Side-chain replacements in a minibinder against a Thermotoga PadR family regulator

The target was a PadR family transcriptional regulator from Thermotoga, or possibly one domain of it, with the sequence: MRFRGGRGIHGWWLASVLLLLIAEEPSHGYELAEKLSDFGIEVPGIGHMGNIYRVLASLEEGGLVQTEWDTSVSPPRKVYRITPRGKMYLRETLKNLEEMKERIEMLERRIKKALQE

Its site spanned a helical surface and a stretch of strands and loops. The starting design was a 94-residue minibinder: QKYPEGFESEEKARDFAPFILINAKDLVRKLGFSYEQAASTLSGEIAQLNPESFKLFMKFLKERIREEGEEELLKVAEEIRKQVERVHEERAAQ

Predicted complex (target, then binder):
């Protein structure tokens, strides 16, 4: 499933990063927001969480994550876990990244050759 | 002194509503929470919004609830409004 519209590239990249973080460790929303800094995504306050929450909602509606409410704490917290469909999305992401890396490496080699003595 | 939290744009406010609606549905339908209990669970984050951003968010939440035909959840939205306004009033009094 591809994310489209005026939010295309932001949705795709953010969705892939969020899925990765959830795959590494089941997490709730604030934990995910903190970990996004590793990818250069800064979330200084709740007014900036809208896009992240929108993507999380889309992942849940699309079946890429499943959720449970942790009621052992007050207030309860929603925990995200990756699904087999979510893992398929990450595999597709990885394939696309590998293809992109190959194209980048080819460009580098050809530039180096063109600029050699 | 308080540092009010606001949205960067109307789009950011609109993006927050579907997240709250999904969670409200879960709390009421999966967990069996009363409307007040569901609102209490959700209001902590929402109360971080300044009053202007909160009014904007509430507008979009109600719009989204109606668009999806989930009118019963307007009762959760009303409880959120009551609880968050009380928090905002308490902050203003400090």
């Amino acid at each position: 499933m591809r994310f489209r519209g005026g939010r295309g590239i932001h949705g795709w990249w953010l969705a892939s990063v969020l899925l990765l973080l959830i795959a590494e460790e089941p997490s709730h929303g604030y934990e995910l927001a903190e970990k996004l800094s590793d990818f250069g995504i800064e979330v200084p306050g709740i007014g900036h969480m809208g896009n992240i929450y929108r993507v999380l909602a889309s992942l849940e509606e699309g079946g890429l994550v499943q959720t449970e409410w942790d009621t052992s704490v007050s207030p309860p917290r929603k925990v995200y876990r990756i699904t087999p469909r979510g893992k398929m999305y990450l595999r597709e992401t990885l394939k696309n990244l590998e293809e992109m890396k190959e194209r980048i490496e080819m460009l580098e080699r050809r530039i180096k050759k063109a600029l050699q003595e | 002194q308080k540092y009010p939290e606001g949205f960067e744009s109307e789009e950011k406010a609109r993006d927050f509503a579907p997240f709250i609606l999904i969670n409200a549905k879960d709390l009421v339908r999966k967990l069996g929470f009363s409307y007040e209990q569901a609102a209490s669970t959700l209001s902590g984050e929402i109360a971080q919004l300044n009053p202007e951003s909160f009014k904007l968010f509430m507008k979009f939440l109600k719009e989204r609830i109606r668009e999806e035909g989930e009118e019963e959840l307007l009762k959760v939205a009303e409880e959120i409004r009551k609880q968050v306004e009380r928090v905002h009033e308490e902050r203003a009094a400090q």

The helical part of the site included target Tyr30, Ile46, Tyr53 and Arg54, while the strands carried Trp69 and Lys78 and a loop carried Pro76. All structures and outcomes described here were computed, and none was measured in an experiment. Each variant was made from, and compared with, the best design so far, called the reference.

(1) K12D+D26E altered the binder's first helix. Lys12 had grazed target Gly47, Gly50 and Asn51, while Asp26 had packed against and hydrogen-bonded to target Trp69 and formed a salt bridge with Lys78, near the like-charged Glu60. In the prediction, the variant looked like a better binder than the starting design, and it became the reference. Glu26 kept the same partners, and Asp12 grazed only the glycines. Longer reach at position 26 or the reversed charge at 12 may have helped, but their effects could not be separated.

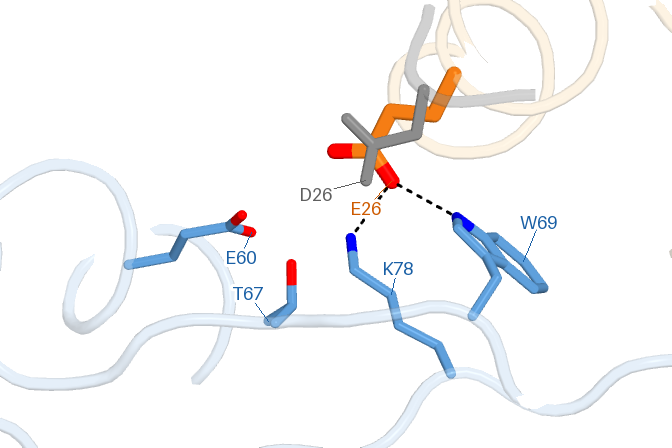
D26E beside target Glu60, Trp69 and Lys78, with the old side chain gray, the new one orange and target residues blue. Dashes in these pictures mark polar contacts in a single prediction; some don't hold up in repeat predictions, and the text doesn't count them.

(2) F7Y+D15E replaced binder Phe7, a loop residue resting on target Gly47, and first-helix Asp15, which lay against target Gly50 and formed salt bridges with Arg7 and Arg54. After these replacements, the binder was predicted to hold the target about as tightly as the reference, which was retained. Tyr7 still met Gly47 and Glu15 still paired with Arg54, but the bridge from position 15 to target Arg7 disappeared, as did binder Glu11's packing there. That arginine therefore seemed a dispensable partner.

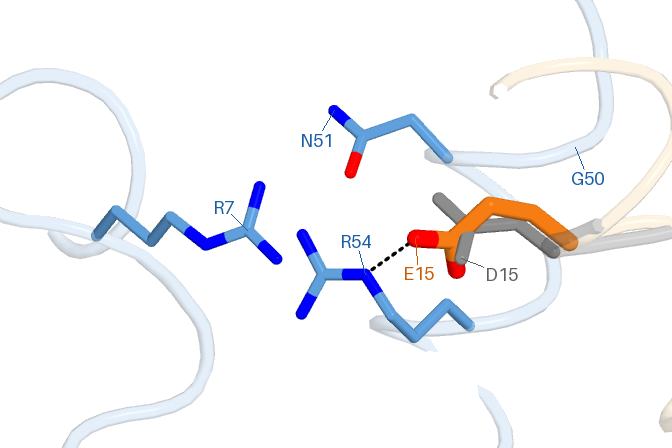
D15E with target Arg7, Gly50, Asn51 and Arg54.

(3) Q48D+V76A changed Gln48, which packed against target Ile46 from the binder's second helix, and fourth-helix Val76, which had no lasting target contact. Computed binding came out weaker than for the reference. Asp48 traded the Ile46 packing for a hydrogen bond to target Tyr30. Binder Thr41 reached target Trp69, but Phe7 left target Gly47, and contacts with target Arg7 were lost. A short, charged side chain may cover Ile46 poorly, although the alanine could also have loosened the binder's fold.

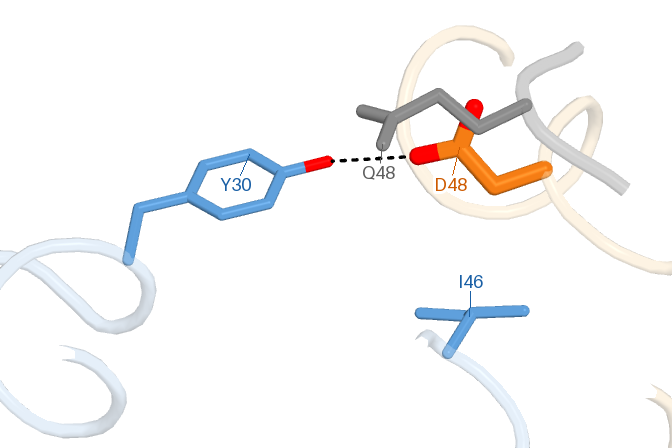
Q48D with target Tyr30 and Ile46.

(4) T41V+R86K replaced second-helix Thr41, which sat against target Pro76, and fourth-helix Arg86, which had no steady partner on the target. In this variant, the modelled bond with the target was weaker than in the reference. Val41 touched target Trp69 as well as Pro76, while binder Glu45 lost its packing on target Ile46. Valine resembles threonine in shape but lacks its hydroxyl, which may have mattered, though R86K could have contributed.

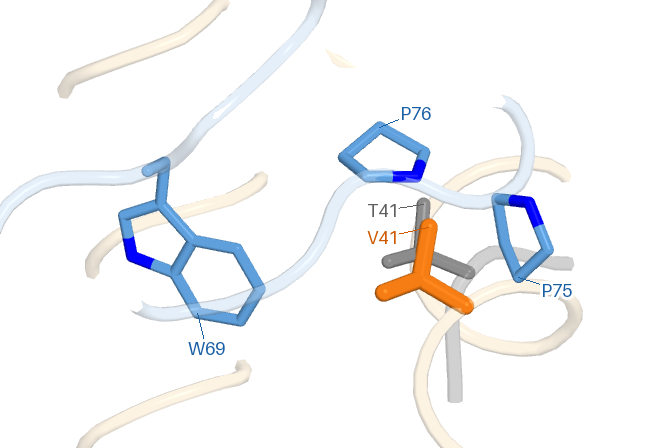
T41V with target Trp69, Pro75 and Pro76.

(5) E11D+F33Y shortened first-helix Glu11, which packed and formed a salt bridge with target Arg7, and added a hydroxyl to Phe33, a binder loop residue lying on target Pro76. As modelled, the variant looked like neither a better nor a worse binder, and the reference stood. Asp11 had no lasting target contact, again suggesting that Arg7 contributed little. Tyr33 preserved the packing of an aromatic ring against proline.

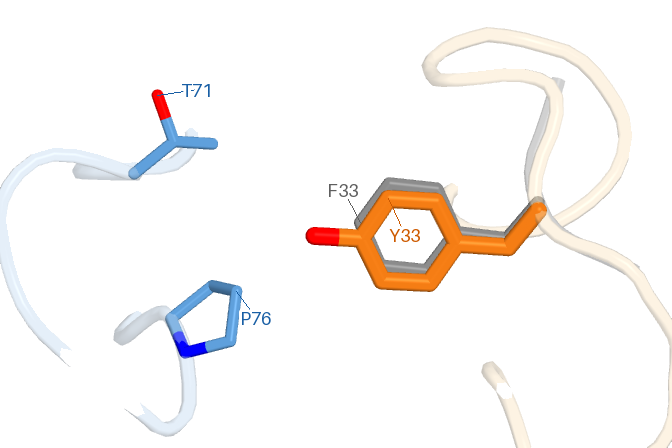
F33Y with target Thr71 and Pro76.

(6) N23E+T41V changed first-helix Asn23, which lay against target Trp69 and hydrogen-bonded to Lys78, together with binder Thr41 on target Pro76. Afterwards, the binder was expected to hold the target more loosely than the reference did. Val41 stayed on Pro76, and Glu23 touched Trp69 and Lys78, but no salt bridge replaced the lost hydrogen bond. A neutral amide may fit there better, although the valine had already appeared in a less favored variant.

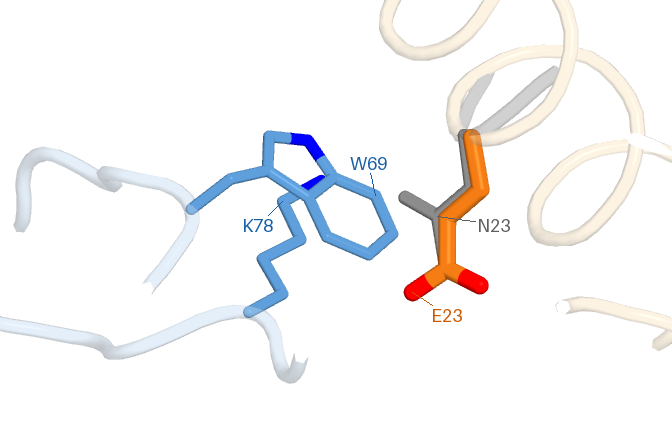
N23E with target Trp69 and Lys78.

(7) Y3Q+F19N removed aromatic rings from binder Tyr3, a loop residue with no steady target contact, and first-helix Phe19, which packed against target Tyr53. Predicted binding came out stronger than for the reference, and both replacements were carried forward. Asn19 still lay against Tyr53 and Gln3 remained uninvolved, while target Arg7 lost its packing with binder Glu11 and its bridge to Asp15. These contacts did not explain the gain.

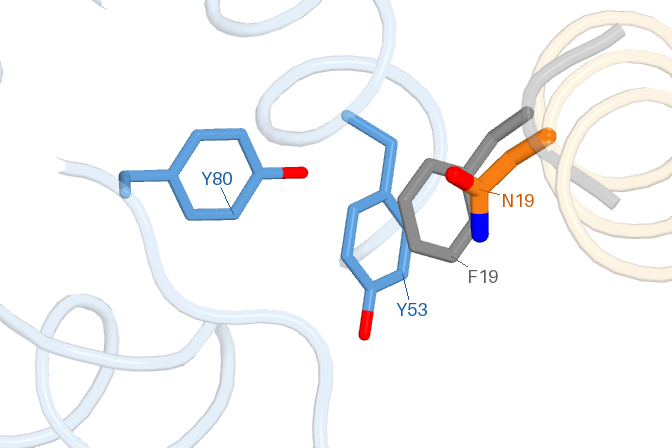
F19N with target Tyr53 and Tyr80.

(8) D12E+E45L altered binder Asp12, which grazed target Gly47 and Gly50, and second-helix Glu45, which packed among target Tyr30, Ile46 and Tyr53 and hydrogen-bonded to the tyrosines. In this variant, the computed bond with the target was far weaker than in the reference. Glu12 only brushed Gly47, Leu45 lay against target Met49 and Tyr53, and binder Asp15 left target Gly50. Leucine cannot accept hydrogen bonds from tyrosine hydroxyls, a plausible cause of the loss.

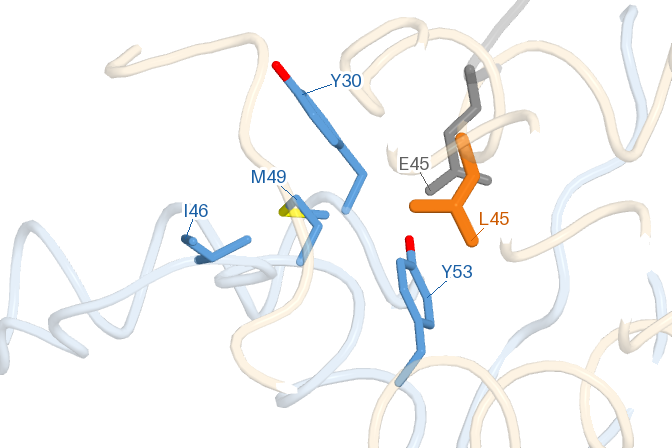
E45L with target Tyr30, Ile46, Met49 and Tyr53.

(9) N19F+T41V restored phenylalanine in place of binder Asn19, on target Tyr53, and again replaced Thr41, on target Pro76. The variant looked like a worse binder than the reference in the prediction. Both new residues kept those partners, but binder Glu45 lost its hydrogen bond and packing with target Tyr30. Val41 had now accompanied a decline alongside three different replacements, which pointed to a preference for threonine without isolating it.

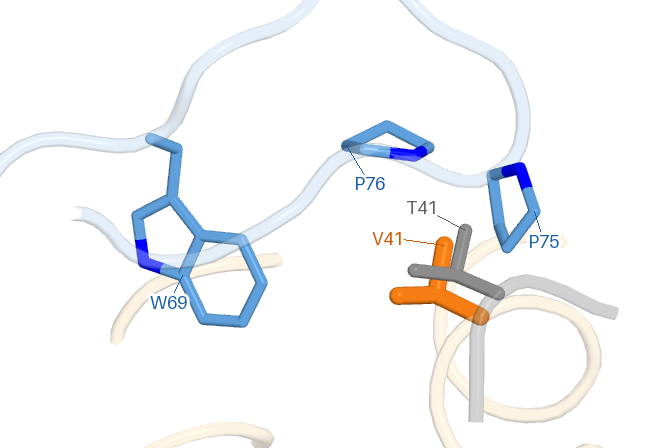
T41V beside target Trp69, Pro75 and Pro76.

(10) I22Y+L27I changed the first helix at Ile22, which by then only skimmed target Lys78, and Leu27, which rested on target Trp69. After these replacements, the binder was predicted to hold the target far more loosely than the reference did. Tyr22 merely brushed target Glu60 and Lys78, and Ile27 remained on Trp69. Binder Leu31 reached target Thr71, while Glu45 again parted from target Tyr30. The bulky ring or the branching of isoleucine near the backbone may have disturbed how the helices sat on the site.

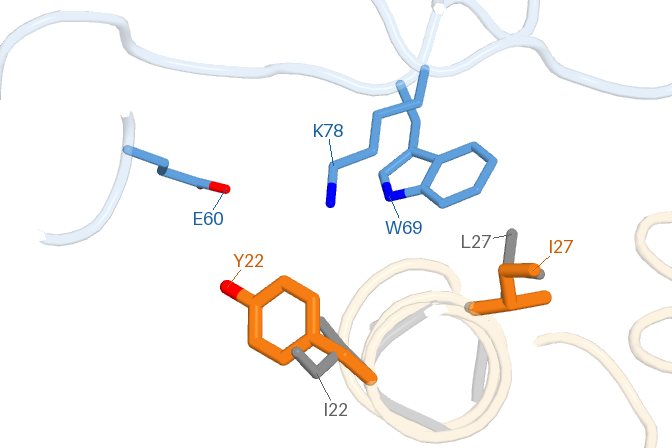
I22Y+L27I with target Glu60, Trp69 and Lys78.

(11) E5F+E45M replaced binder Glu5, a loop residue in glancing contact with target Ile46, and Glu45, the hydrogen-bond partner of target Tyr30 and Tyr53. Modelled binding came out far weaker than for the reference. The binder shifted, with Phe5 on target Met49, Thr41 reaching target Pro75 and Met45 retaining only packing against Tyr53. Binder Phe7, Asp15 and Phe16 lost target Gly47, Gly50 and Ile46, respectively. New hydrophobic contacts apparently could not substitute for the carboxylate in positioning the binder.

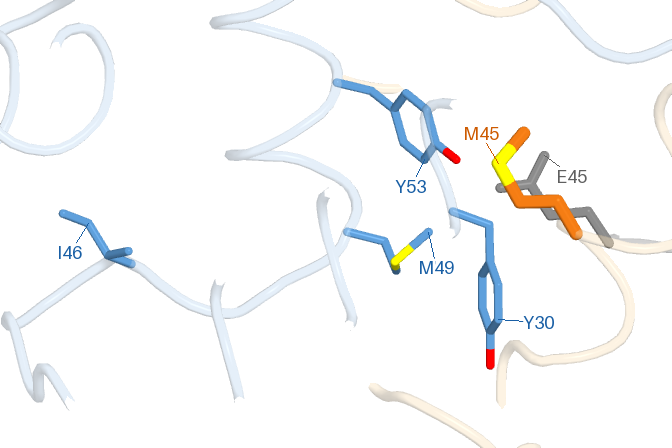
E45M with target Tyr30, Ile46, Met49 and Tyr53.

(12) P4E+E45L changed binder Pro4, a loop residue without a steady target partner, and again removed Glu45 from among target Tyr30, Ile46 and Tyr53. In this variant, the predicted bond with the target was weaker than in the reference. Glu4 made no lasting contact, Leu45 touched Ile46 and Tyr53 without hydrogen bonding, and binder Asp15 left target Gly50. The decline was smaller than with D12E+E45L, suggesting that the accompanying replacement also mattered.

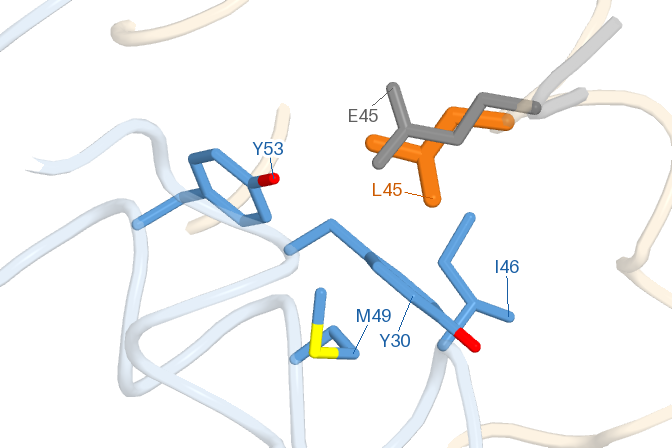
E45L beside target Tyr30, Ile46, Met49 and Tyr53.

(13) N19F+E45H replaced binder Asn19, which lay on target Tyr53, and Glu45, which linked that tyrosine to target Tyr30. As computed, the variant looked like a worse binder than the reference. Phe19 kept Tyr53, whereas His45 packed against target Tyr30 and Ile46 and made no hydrogen bonds. Polarity alone thus seemed insufficient at position 45, although the returning phenylalanine may have shared responsibility.

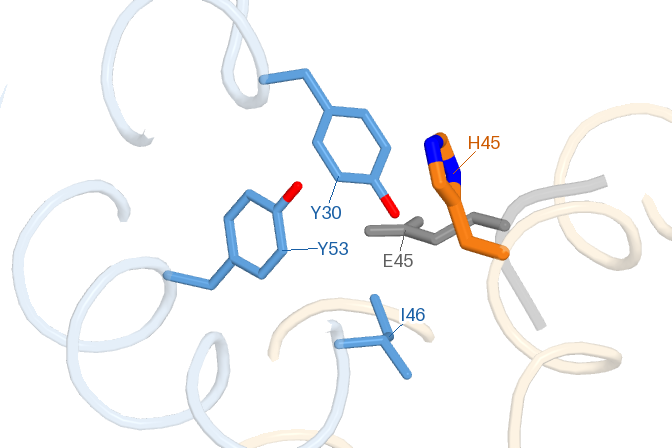
E45H with target Tyr30, Ile46 and Tyr53.

(14) F7M+F16A removed the rings of binder Phe7, on target Gly47, and first-helix Phe16, on target Ile46 and Tyr53. Afterwards, the binder was expected to hold the target far more loosely than the reference did. It could not be placed reliably, so no new contacts could be read. Alanine probably left a gap over Ile46 and Tyr53, but the effect of Met7 was not separable.

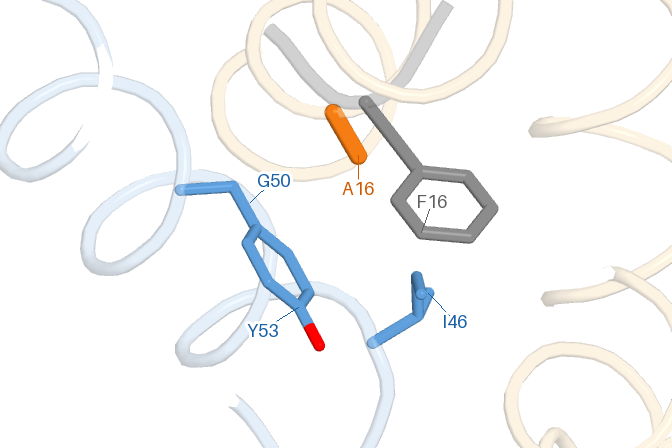
F16A with target Ile46, Gly50 and Tyr53.

(15) D15Q+T41Y neutralized binder Asp15, which touched target Gly50 and formed a salt bridge with Arg54, and enlarged binder Thr41, beside target Pro76. Predicted binding came out far weaker than for the reference, and no trustworthy arrangement of the complex emerged. Loss of the charge pair, crowding of the target loop by tyrosine, or both could have been responsible.

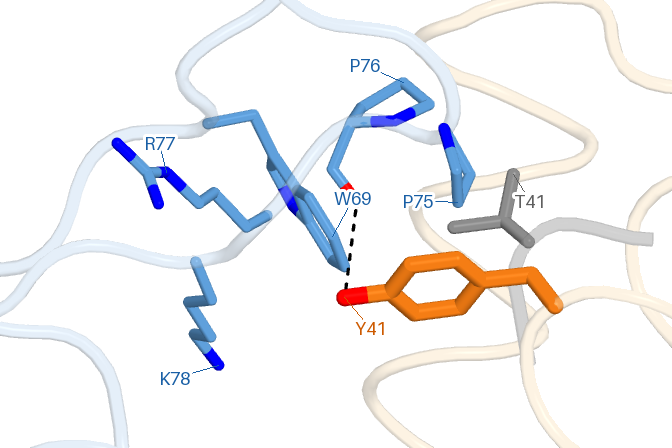
T41Y with target Trp69, Pro75, Pro76, Arg77 and Lys78.

(16) K2G+P18A replaced Lys2 in the binder's opening loop and Pro18 in its first helix, neither of which steadily touched the target. In this variant, the modelled bond with the target was stronger than in the reference, and it became the new reference. Neither new residue made lasting contact, but binder Asp12 gained a hydrogen bond to the backbone of target Asn51. Proline interrupts helical hydrogen bonding, so alanine may have let the helix settle better, though Gly2 could also have contributed.

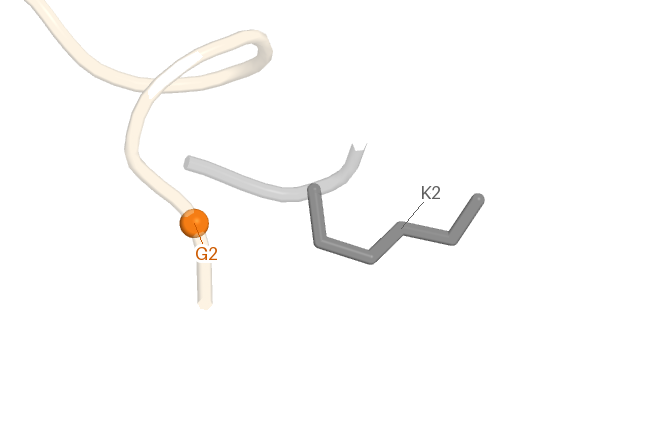
K2G, with the old binder laid onto the new pose and no target residue near enough to draw.

(17) L27A+E45I trimmed binder Leu27, which lay on target Trp69, and replaced Glu45, still hydrogen-bonded to target Tyr30 and Tyr53. In the prediction, the variant looked like a far worse binder than the reference, and its position on the target was uncertain. Removing packing from one part of the site and hydrogen bonds from another probably left too little to anchor it.

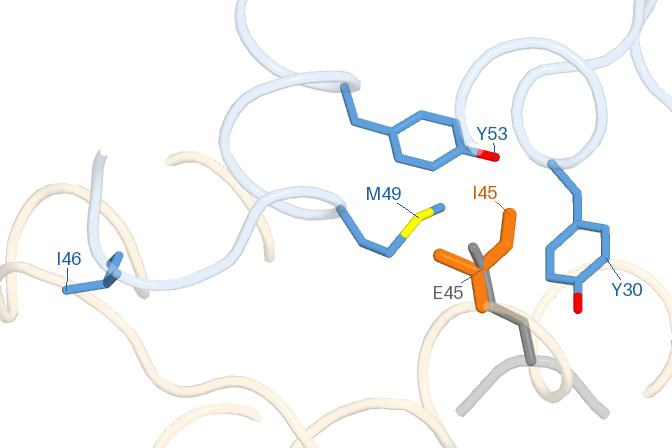
E45I with target Tyr30, Ile46, Met49 and Tyr53.

The best design was variant 16, which carried K2G+Y3Q+K12D+P18A+F19N+D26E and was predicted to bind far better than the starting design, with a confidently modelled interface. Its sequence was: QGQPEGFESEEDARDFAANILINAKELVRKLGFSYEQAASTLSGEIAQLNPESFKLFMKFLKERIREEGEEELLKVAEEIRKQVERVHEERAAQ

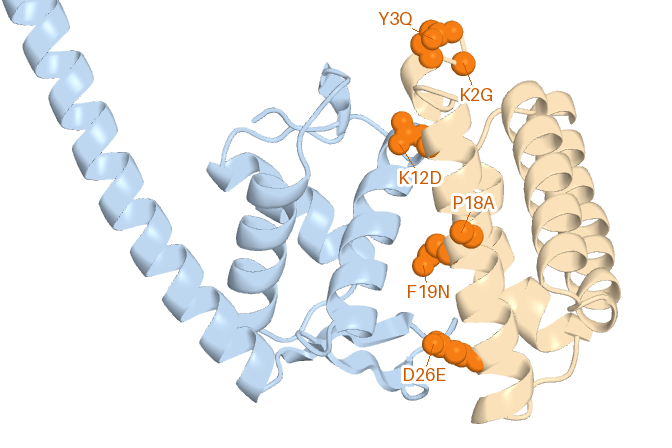
The whole final complex, with the target pale blue, the binder pale orange and side chains that differ from the start as orange spheres.

On the helical part of the site, the predictions favored a binder with glutamate at position 45, hydrogen-bonded to target Tyr30 and Tyr53. Every variant with leucine, methionine, isoleucine or histidine there fared worse. They also favored a large hydrophobic residue such as Phe16 over target Ile46 and Tyr53, an acid at 15 facing target Arg54, and glutamine at 48 beside target Ile46. In the best design, binder Glu8 and Asp12 added hydrogen bonds to target His48 and the Asn51 backbone, respectively, and asparagine sufficed at 19.

On the strands and loop, the favored binder surrounded target Trp69 with Asn23, Glu26, Leu27 and Leu31, the amide and acid also engaging target Lys78. Target Pro76 was best met by threonine at 41 and an aromatic ring at 33, whereas contacts with target Arg7 appeared optional. The predictions disfavored variants with valine or tyrosine at 41, an acid at 23 or 48, or I22Y+L27I, and favored one with alanine in place of the first helix's proline. Because replacements were always made in pairs, these preferences remained inferences, best supported at positions 45 and 41.